# Binding a YCII-related domain: a minibinder, mutation by mutation

An arginine in a loop of the target, a YCII-related domain-containing protein from Pseudomonadota, offers a binder a positive charge, a long side chain to lean on and a backbone open to hydrogen bonding. Nearby lie a hydrophobic patch and a leucine-bearing loop. The binder facing them is a helical, 93-residue miniprotein.

Target sequence: MFIVNLKYTLGLDLSSVEKFITEHRKFLDTCYDKGYFILSGPIHPRIGGIILANIEKLSQLKDILREDPFYINNIAEYEITNFTPTKWHKNLNIFFQKHE

Starting binder: SEAELLKELYEELDRLKKRAEGGDISAVNDMARAIKRFYLENPDFNDAISIFLGSAVNRLEELAEKGTYEEIKEFMRRLVKSVREAVKKLEAQ

Predicted structure:
Amino acid sequence: MFIVNLKYTLGLDLSSVEKFITEHRKFLDTCYDKGYFILSGPIHPRIGGIILANIEKLSQLKDILREDPFYINNIAEYEITNFTPTKWHKNLNIFFQKHE
Amino acid sequence: SEAELLKELYEELDRLKKRAEGGDISAVNDMARAIKRFYLENPDFNDAISIFLGSAVNRLEELAEKGTYEEIKEFMRRLVKSVREAVKKLEAQ
Repeated sequence: MFIVNLKYTLGLDLSSVEKFITEHRKFLDTCYDKGYFILSGPIHPRIGGIILANIEKLSQLKDILREDPFYINNIAEYEITNFTPTKWHKNLNIFFQKHE
Repeated sequence: SEAELLKELYEELDRLKKRAEGGDISAVNDMARAIKRFYLENPDFNDAISIFLGSAVNRLEELAEKGTYEEIKEFMRRLVKSVREAVKKLEAQ
């Protein structure tokens, strides 16, 4: 599984954010509908965001993230950390528990 | 209002920019902290402006570590101008 750290890197181009924010939100909605992402949210203070990605392969995750309008338009960059969850709340078993 | 809140931030950033122009380069760190405090006090602020300000914090902190005096002053001038323009957009809504 992966933690994705999104960092805003656009410099001072507010109009670019205004132009692409709706498409970015639709990109996220699509990723949730396809089961790629479990949760995401802004970092406080809002220097970026965090995404918990339910993706097995790094190459697949990179292909998905390349379609983000914020990435395409140089508003944000990604840092990806691979990790193995070992503990989680029982209500999240559908995401983390392996079936035998 | 969001316009009034952002105008208060603009006025603080403009004072900090003037401090840096007067030779006090530590004002770059104070500018990043002022924006971070604004976020903490206004967590539901306009989404596009919040993203823009977050990018500005990332750049201010990079410049505070590695930037020249001239690079810091130039970015602070551009940032203050951009925040003023954002205030005007909010006032027009």

All structures and binding effects here are computed estimates that await experimental testing. Each variant is compared with the parent sequence, the best design so far, and its mutations carry forward only where stated.

## Helix 3 and the binder's periphery

Q: Would dropping the A48I/I51W variant mean missing a better binder?

A: No, predicted binding declines sharply. In the parent's helix 3, Ala48 rests against target Val17 and Glu18, while Ile51 fits among target Tyr8, Val17, Arg46 and Phe70. The variant cannot be placed reliably on the target. Crowding is plausible, but either larger side chain could be responsible.

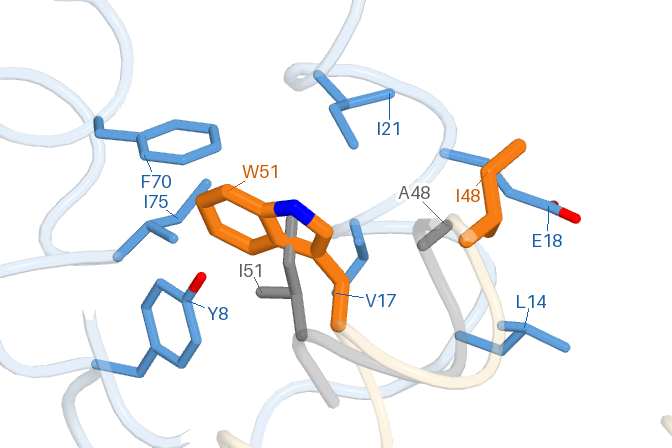
A48I and I51W are shown with old side chains in gray, new ones in orange and target residues, including Tyr8, Val17 and Phe70, in blue. Only one of the repeated predictions is pictured each time, with dashes for its possible hydrogen bonds; the text counts only contacts that most of the models share.

Q: In which direction does binding move with I51T and S55R?

A: Steeply downward in the prediction, with no dependable model of the complex. Binder Ser55 originally touches target Tyr8 and Leu10 and hydrogen-bonds to the Leu10 and Gly11 backbone. Arginine may not fit there, and threonine offers less hydrophobic surface than isoleucine, but their effects cannot be separated.

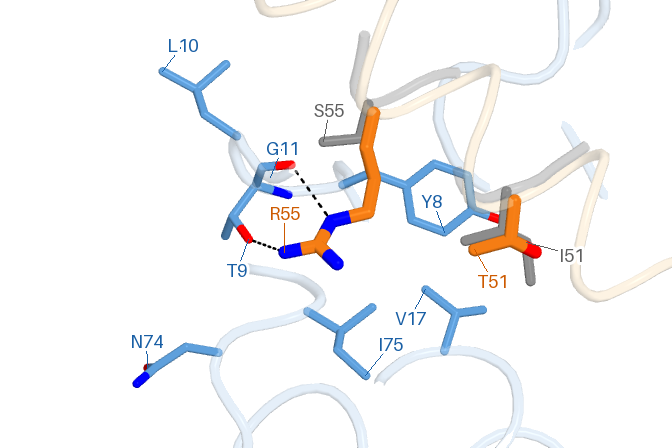
I51T and S55R appear beside target Tyr8, Leu10, Gly11 and Val17.

Q: If E21D goes into the binder, is the complex more or less stable?

A: About equally stable, as modelled. Neither acidic side chain at this helix 1 position makes lasting contact with the target.

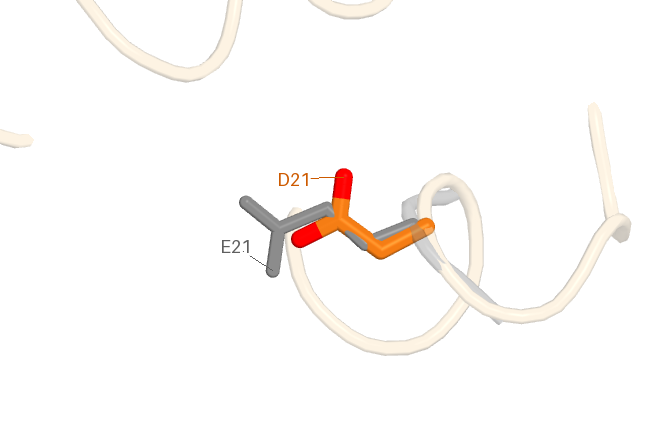
E21D is shown with no target residue near enough to draw.

Q: How, briefly, does I51F change binding?

A: It severely erodes predicted binding. Phenylalanine keeps target Tyr8, Val17 and Phe70, leaves Arg46 and reaches Leu10, Ile21 and Ile75. Meanwhile, binder Ser55 loses its hydrogen bond to target Gly11. The ring may push helix 3 out of position despite touching more of the target.

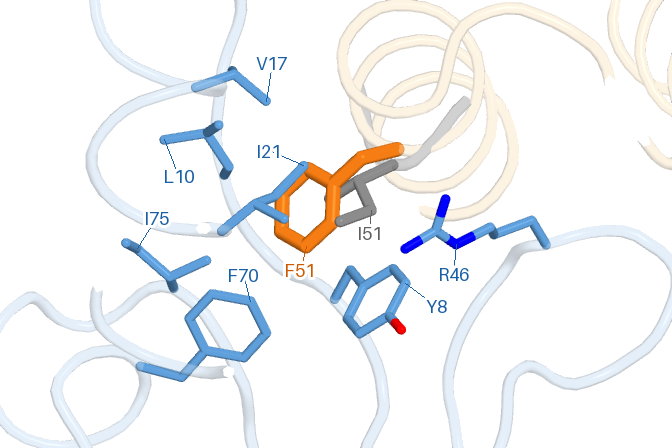
I51F is shown among target Tyr8, Leu10, Val17, Ile21, Phe70 and Ile75.

## The target's loops and hydrophobic patch

Q: Would skipping Y39F with A86V mean missing a better binder?

A: Yes, the pair is predicted to bind better and enters the parent sequence. On helix 2, Phe39 still lies against target Pro45 and Arg46 but lacks tyrosine's hydrogen bond to the Arg46 backbone. On helix 4, Val86 meets target Leu14, which alanine only grazes. Several helix 3 contacts also shift. The added hydrophobic packing may help, though neither mutation is tested alone.

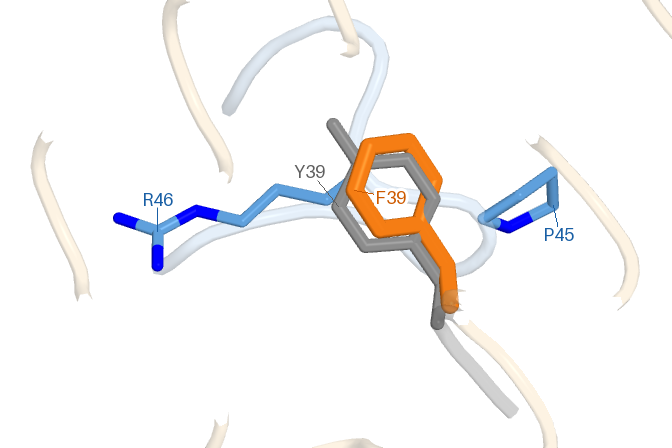
Y39F appears beside target Pro45 and Arg46.

Q: Which way does binding go with F52L and R78W?

A: Far downward, by computation. Binder position 52 trades target Leu12 for Asp13 while keeping Leu14, and position 78 on helix 4 stays against Leu12. Binder Ser55 loses its hydrogen bonds to the target's Leu10 and Gly11 backbone. That loss may explain the decline, and either mutation could cause it.

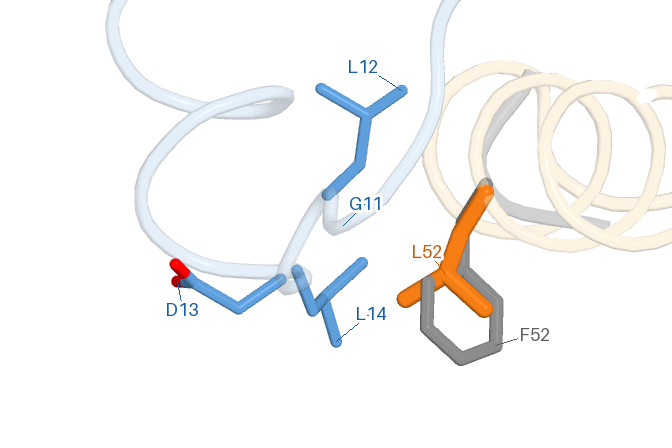
F52L is shown near target Leu12, Asp13 and Leu14.

Q: Would N58D make the complex more or less stable?

A: Much less stable in the prediction, and no convincing bound arrangement emerges. Binder Asn58 on helix 3 touches target Lys7 and hydrogen-bonds to the backbone of Tyr8 and Ile47. Aspartate has a similar shape but is charged and lacks the amide's hydrogen-bond donor, which probably matters here.

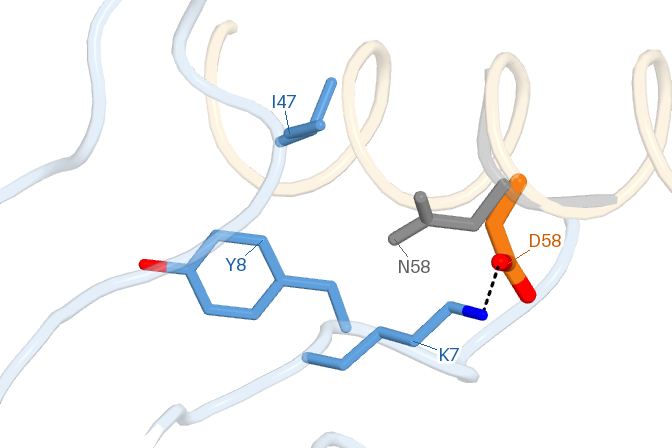
N58D appears with target Lys7, Tyr8 and Ile47.

Q: What do F39V and R78P together do to binding?

A: They leave predicted binding about as is. Binder Val39 keeps target Pro45 but loses Arg46, and binder Pro78 touches target Leu12 as arginine does. Proline usually strains a helix, yet the pair shows no clear net cost.

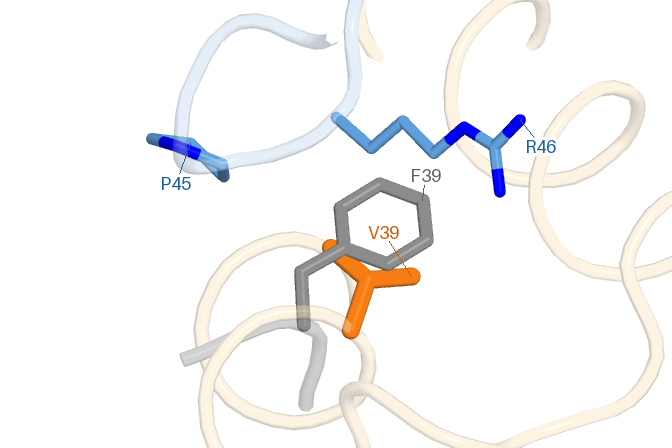
F39V is drawn beside target Pro45 and Arg46.

Q: Would leaving out V57M mean overlooking a better binder?

A: No, it is expected to bind about the same. From helix 3, methionine retains valine's contact with target Ile47 and extends to Pro45, without evident benefit.

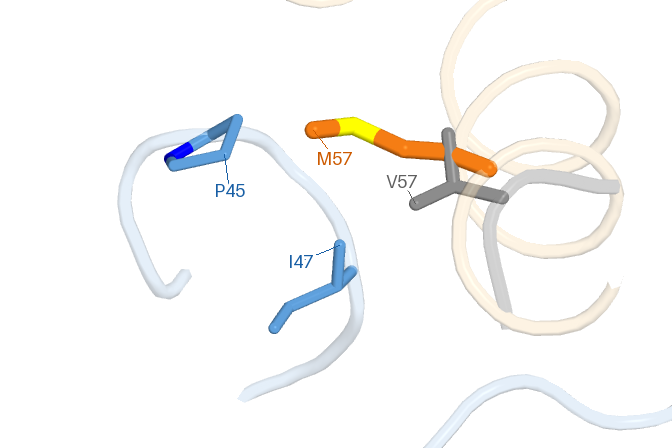
V57M is shown next to target Pro45 and Ile47.

Q: In which direction does I51N shift binding?

A: Sharply downward, as computed, leaving no trustworthy placement on the target. The parent's Ile51 now sits among target Tyr8, Val17, Ile21 and Phe70. A polar amide is probably costly to bury in this hydrophobic patch.

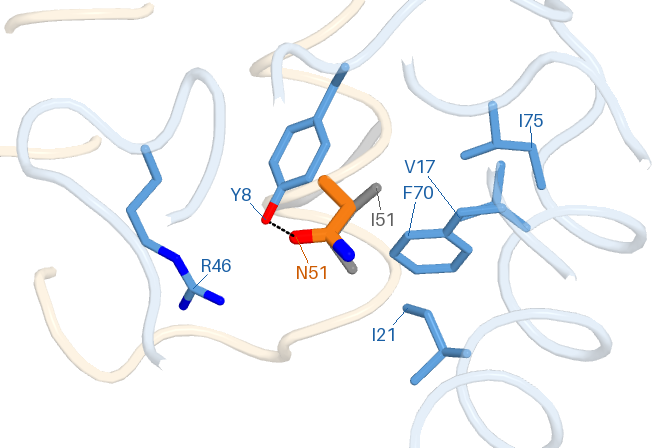
I51N appears among target Tyr8, Val17, Ile21 and Phe70.

Q: With F52M in the binder, is the complex more or less stable?

A: More stable by prediction, so Met52 joins the parent sequence. Like phenylalanine, it contacts target Leu12 and Leu14. Binder Ala48, Ser55 and Ser82 gain packing against target Val17, Leu10 and Leu12, respectively, though Ser55 loses packing against Gly11. A flexible hydrophobic chain may let its neighbours settle more closely.

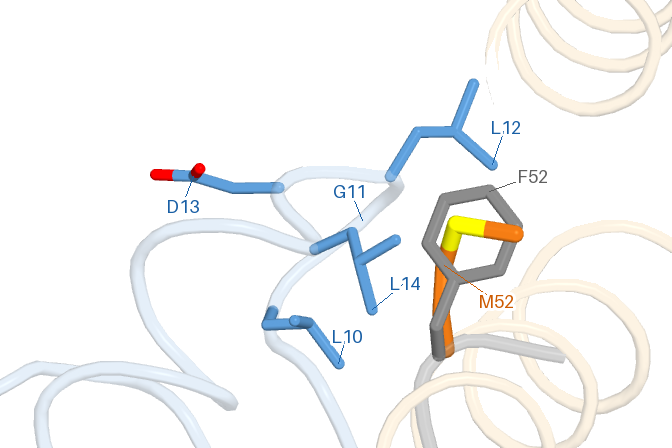
F52M is shown along the target stretch from Leu10 to Leu14.

Q: How does F75K affect binding?

A: It erodes predicted binding. Phe75 on binder helix 4 lies against target Leu12, whereas lysine merely brushes Gly11. Binder Met52 also loses target Leu12, and Ser55 rearranges its hydrogen bonds to the loop. The charged side chain likely disrupts that leucine's hydrophobic surroundings.

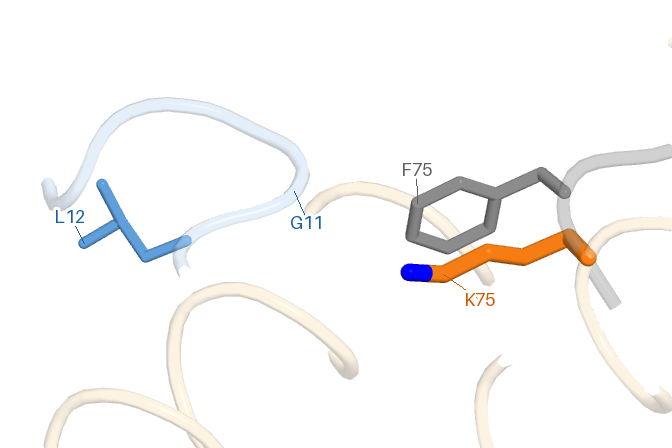
F75K appears near target Gly11 and Leu12.

## Helix 2 and the target's Pro45

Q: Would dropping F39L mean missing a better binder?

A: Yes, it binds better in the model and is carried forward. Binder Leu39 keeps target Pro45 and gives up Arg46, while neighbouring Leu40 gains target His44 and Pro45. Leucine's shape may let helix 2 sit closer. Smaller size alone may not suffice, since valine, paired with R78P, brings no gain.

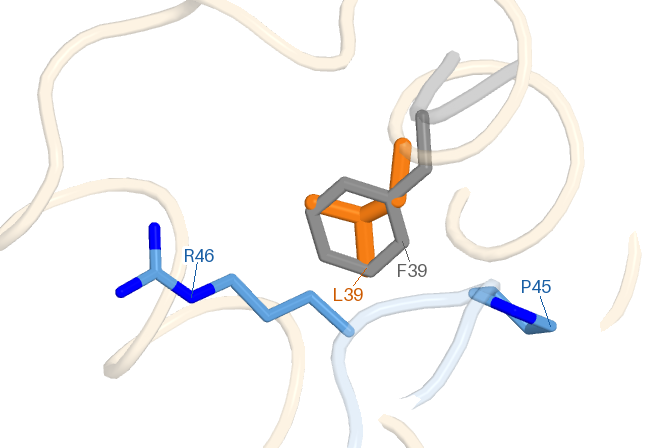
F39L is shown with target Pro45 and Arg46.

Q: Which way does K36R move binding?

A: Neither way appreciably, according to the prediction. Both long, positively charged side chains rest on target Pro45 from helix 2.

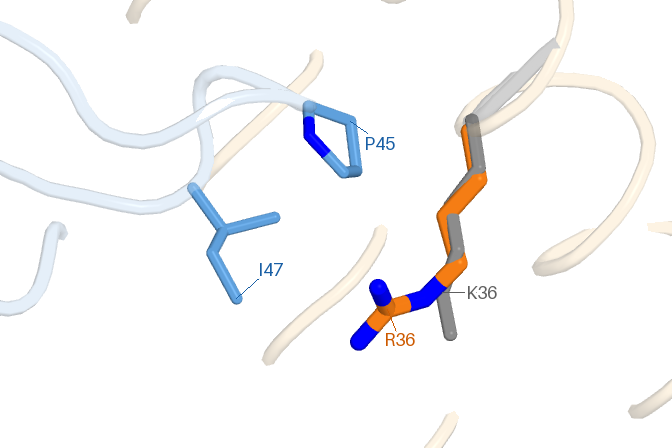
K36R appears beside target Pro45 and Ile47.

## Helix 3 against the target's helix

Q: Would A48I with V57F make the complex more or less stable?

A: Less stable, as modelled. Binder Ile48 adds target Leu14 and Ile21 to alanine's contacts, while binder Ile49 and Val86 lose Leu14. Binder Phe57 touches target Ile47 as valine does. Ile48 may displace useful packing, although V57F could share the blame.

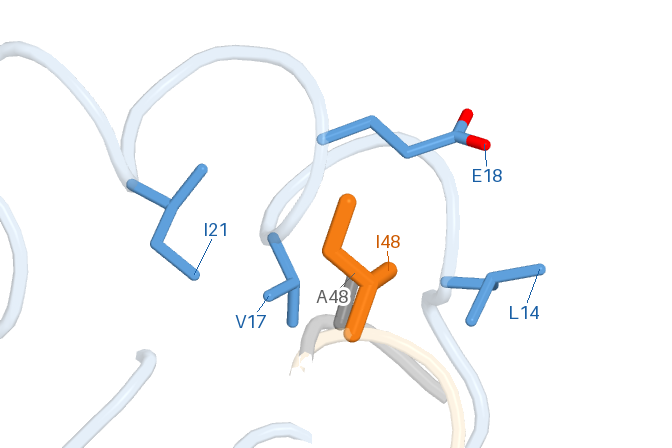
A48I is drawn with target Leu14, Val17, Glu18 and Ile21.

Q: How does D47E change binding?

A: It leaves computed binding essentially unchanged. Either acid on the binder forms salt bridges with target Arg25 and Arg46. Glutamate's added packing against Ile21 and Arg46 brings no clear advantage.

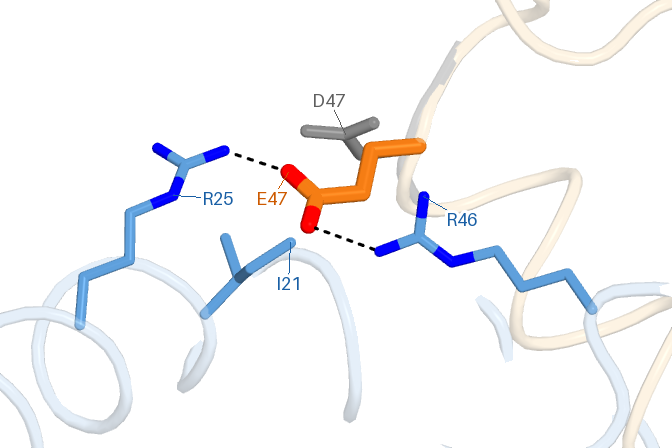
D47E is shown near target Ile21, Arg25 and Arg46.

## The whole interface

The best design carries Y39L, F52M and A86V. It is predicted to bind far better than the starting binder, and its interface is modelled with confidence.

Final binder: SEAELLKELYEELDRLKKRAEGGDISAVNDMARAIKRFLLENPDFNDAISIMLGSAVNRLEELAEKGTYEEIKEFMRRLVKSVREVVKKLEAQ

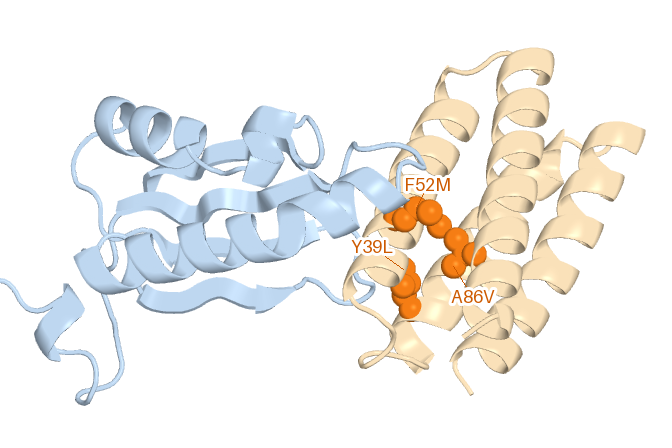
The final complex shows the target in pale blue and the binder in pale orange, with side chains that differ from the start as orange spheres.

The predictions favor an interface built on binder helix 3. Position 51 suits isoleucine, a moderately sized hydrophobic side chain facing target Tyr8, Val17 and Phe70. Binder Ser55 and Asn58 supply compact, neutral hydrogen-bonding groups for the target's backbone, and either acid at position 47 pairs with target Arg25 and Arg46.

Around that core, they favor hydrophobic cover for target Leu12 and Leu14 from binder Met52, Phe75 and possibly Val86, with binder Leu39 and Leu40 against target Pro45. They argue against aromatic or polar replacements at binder position 51, aspartate at 58 and lysine at 75. Extra bulk at 48 or 55 also looks risky, though that evidence comes only from paired mutations.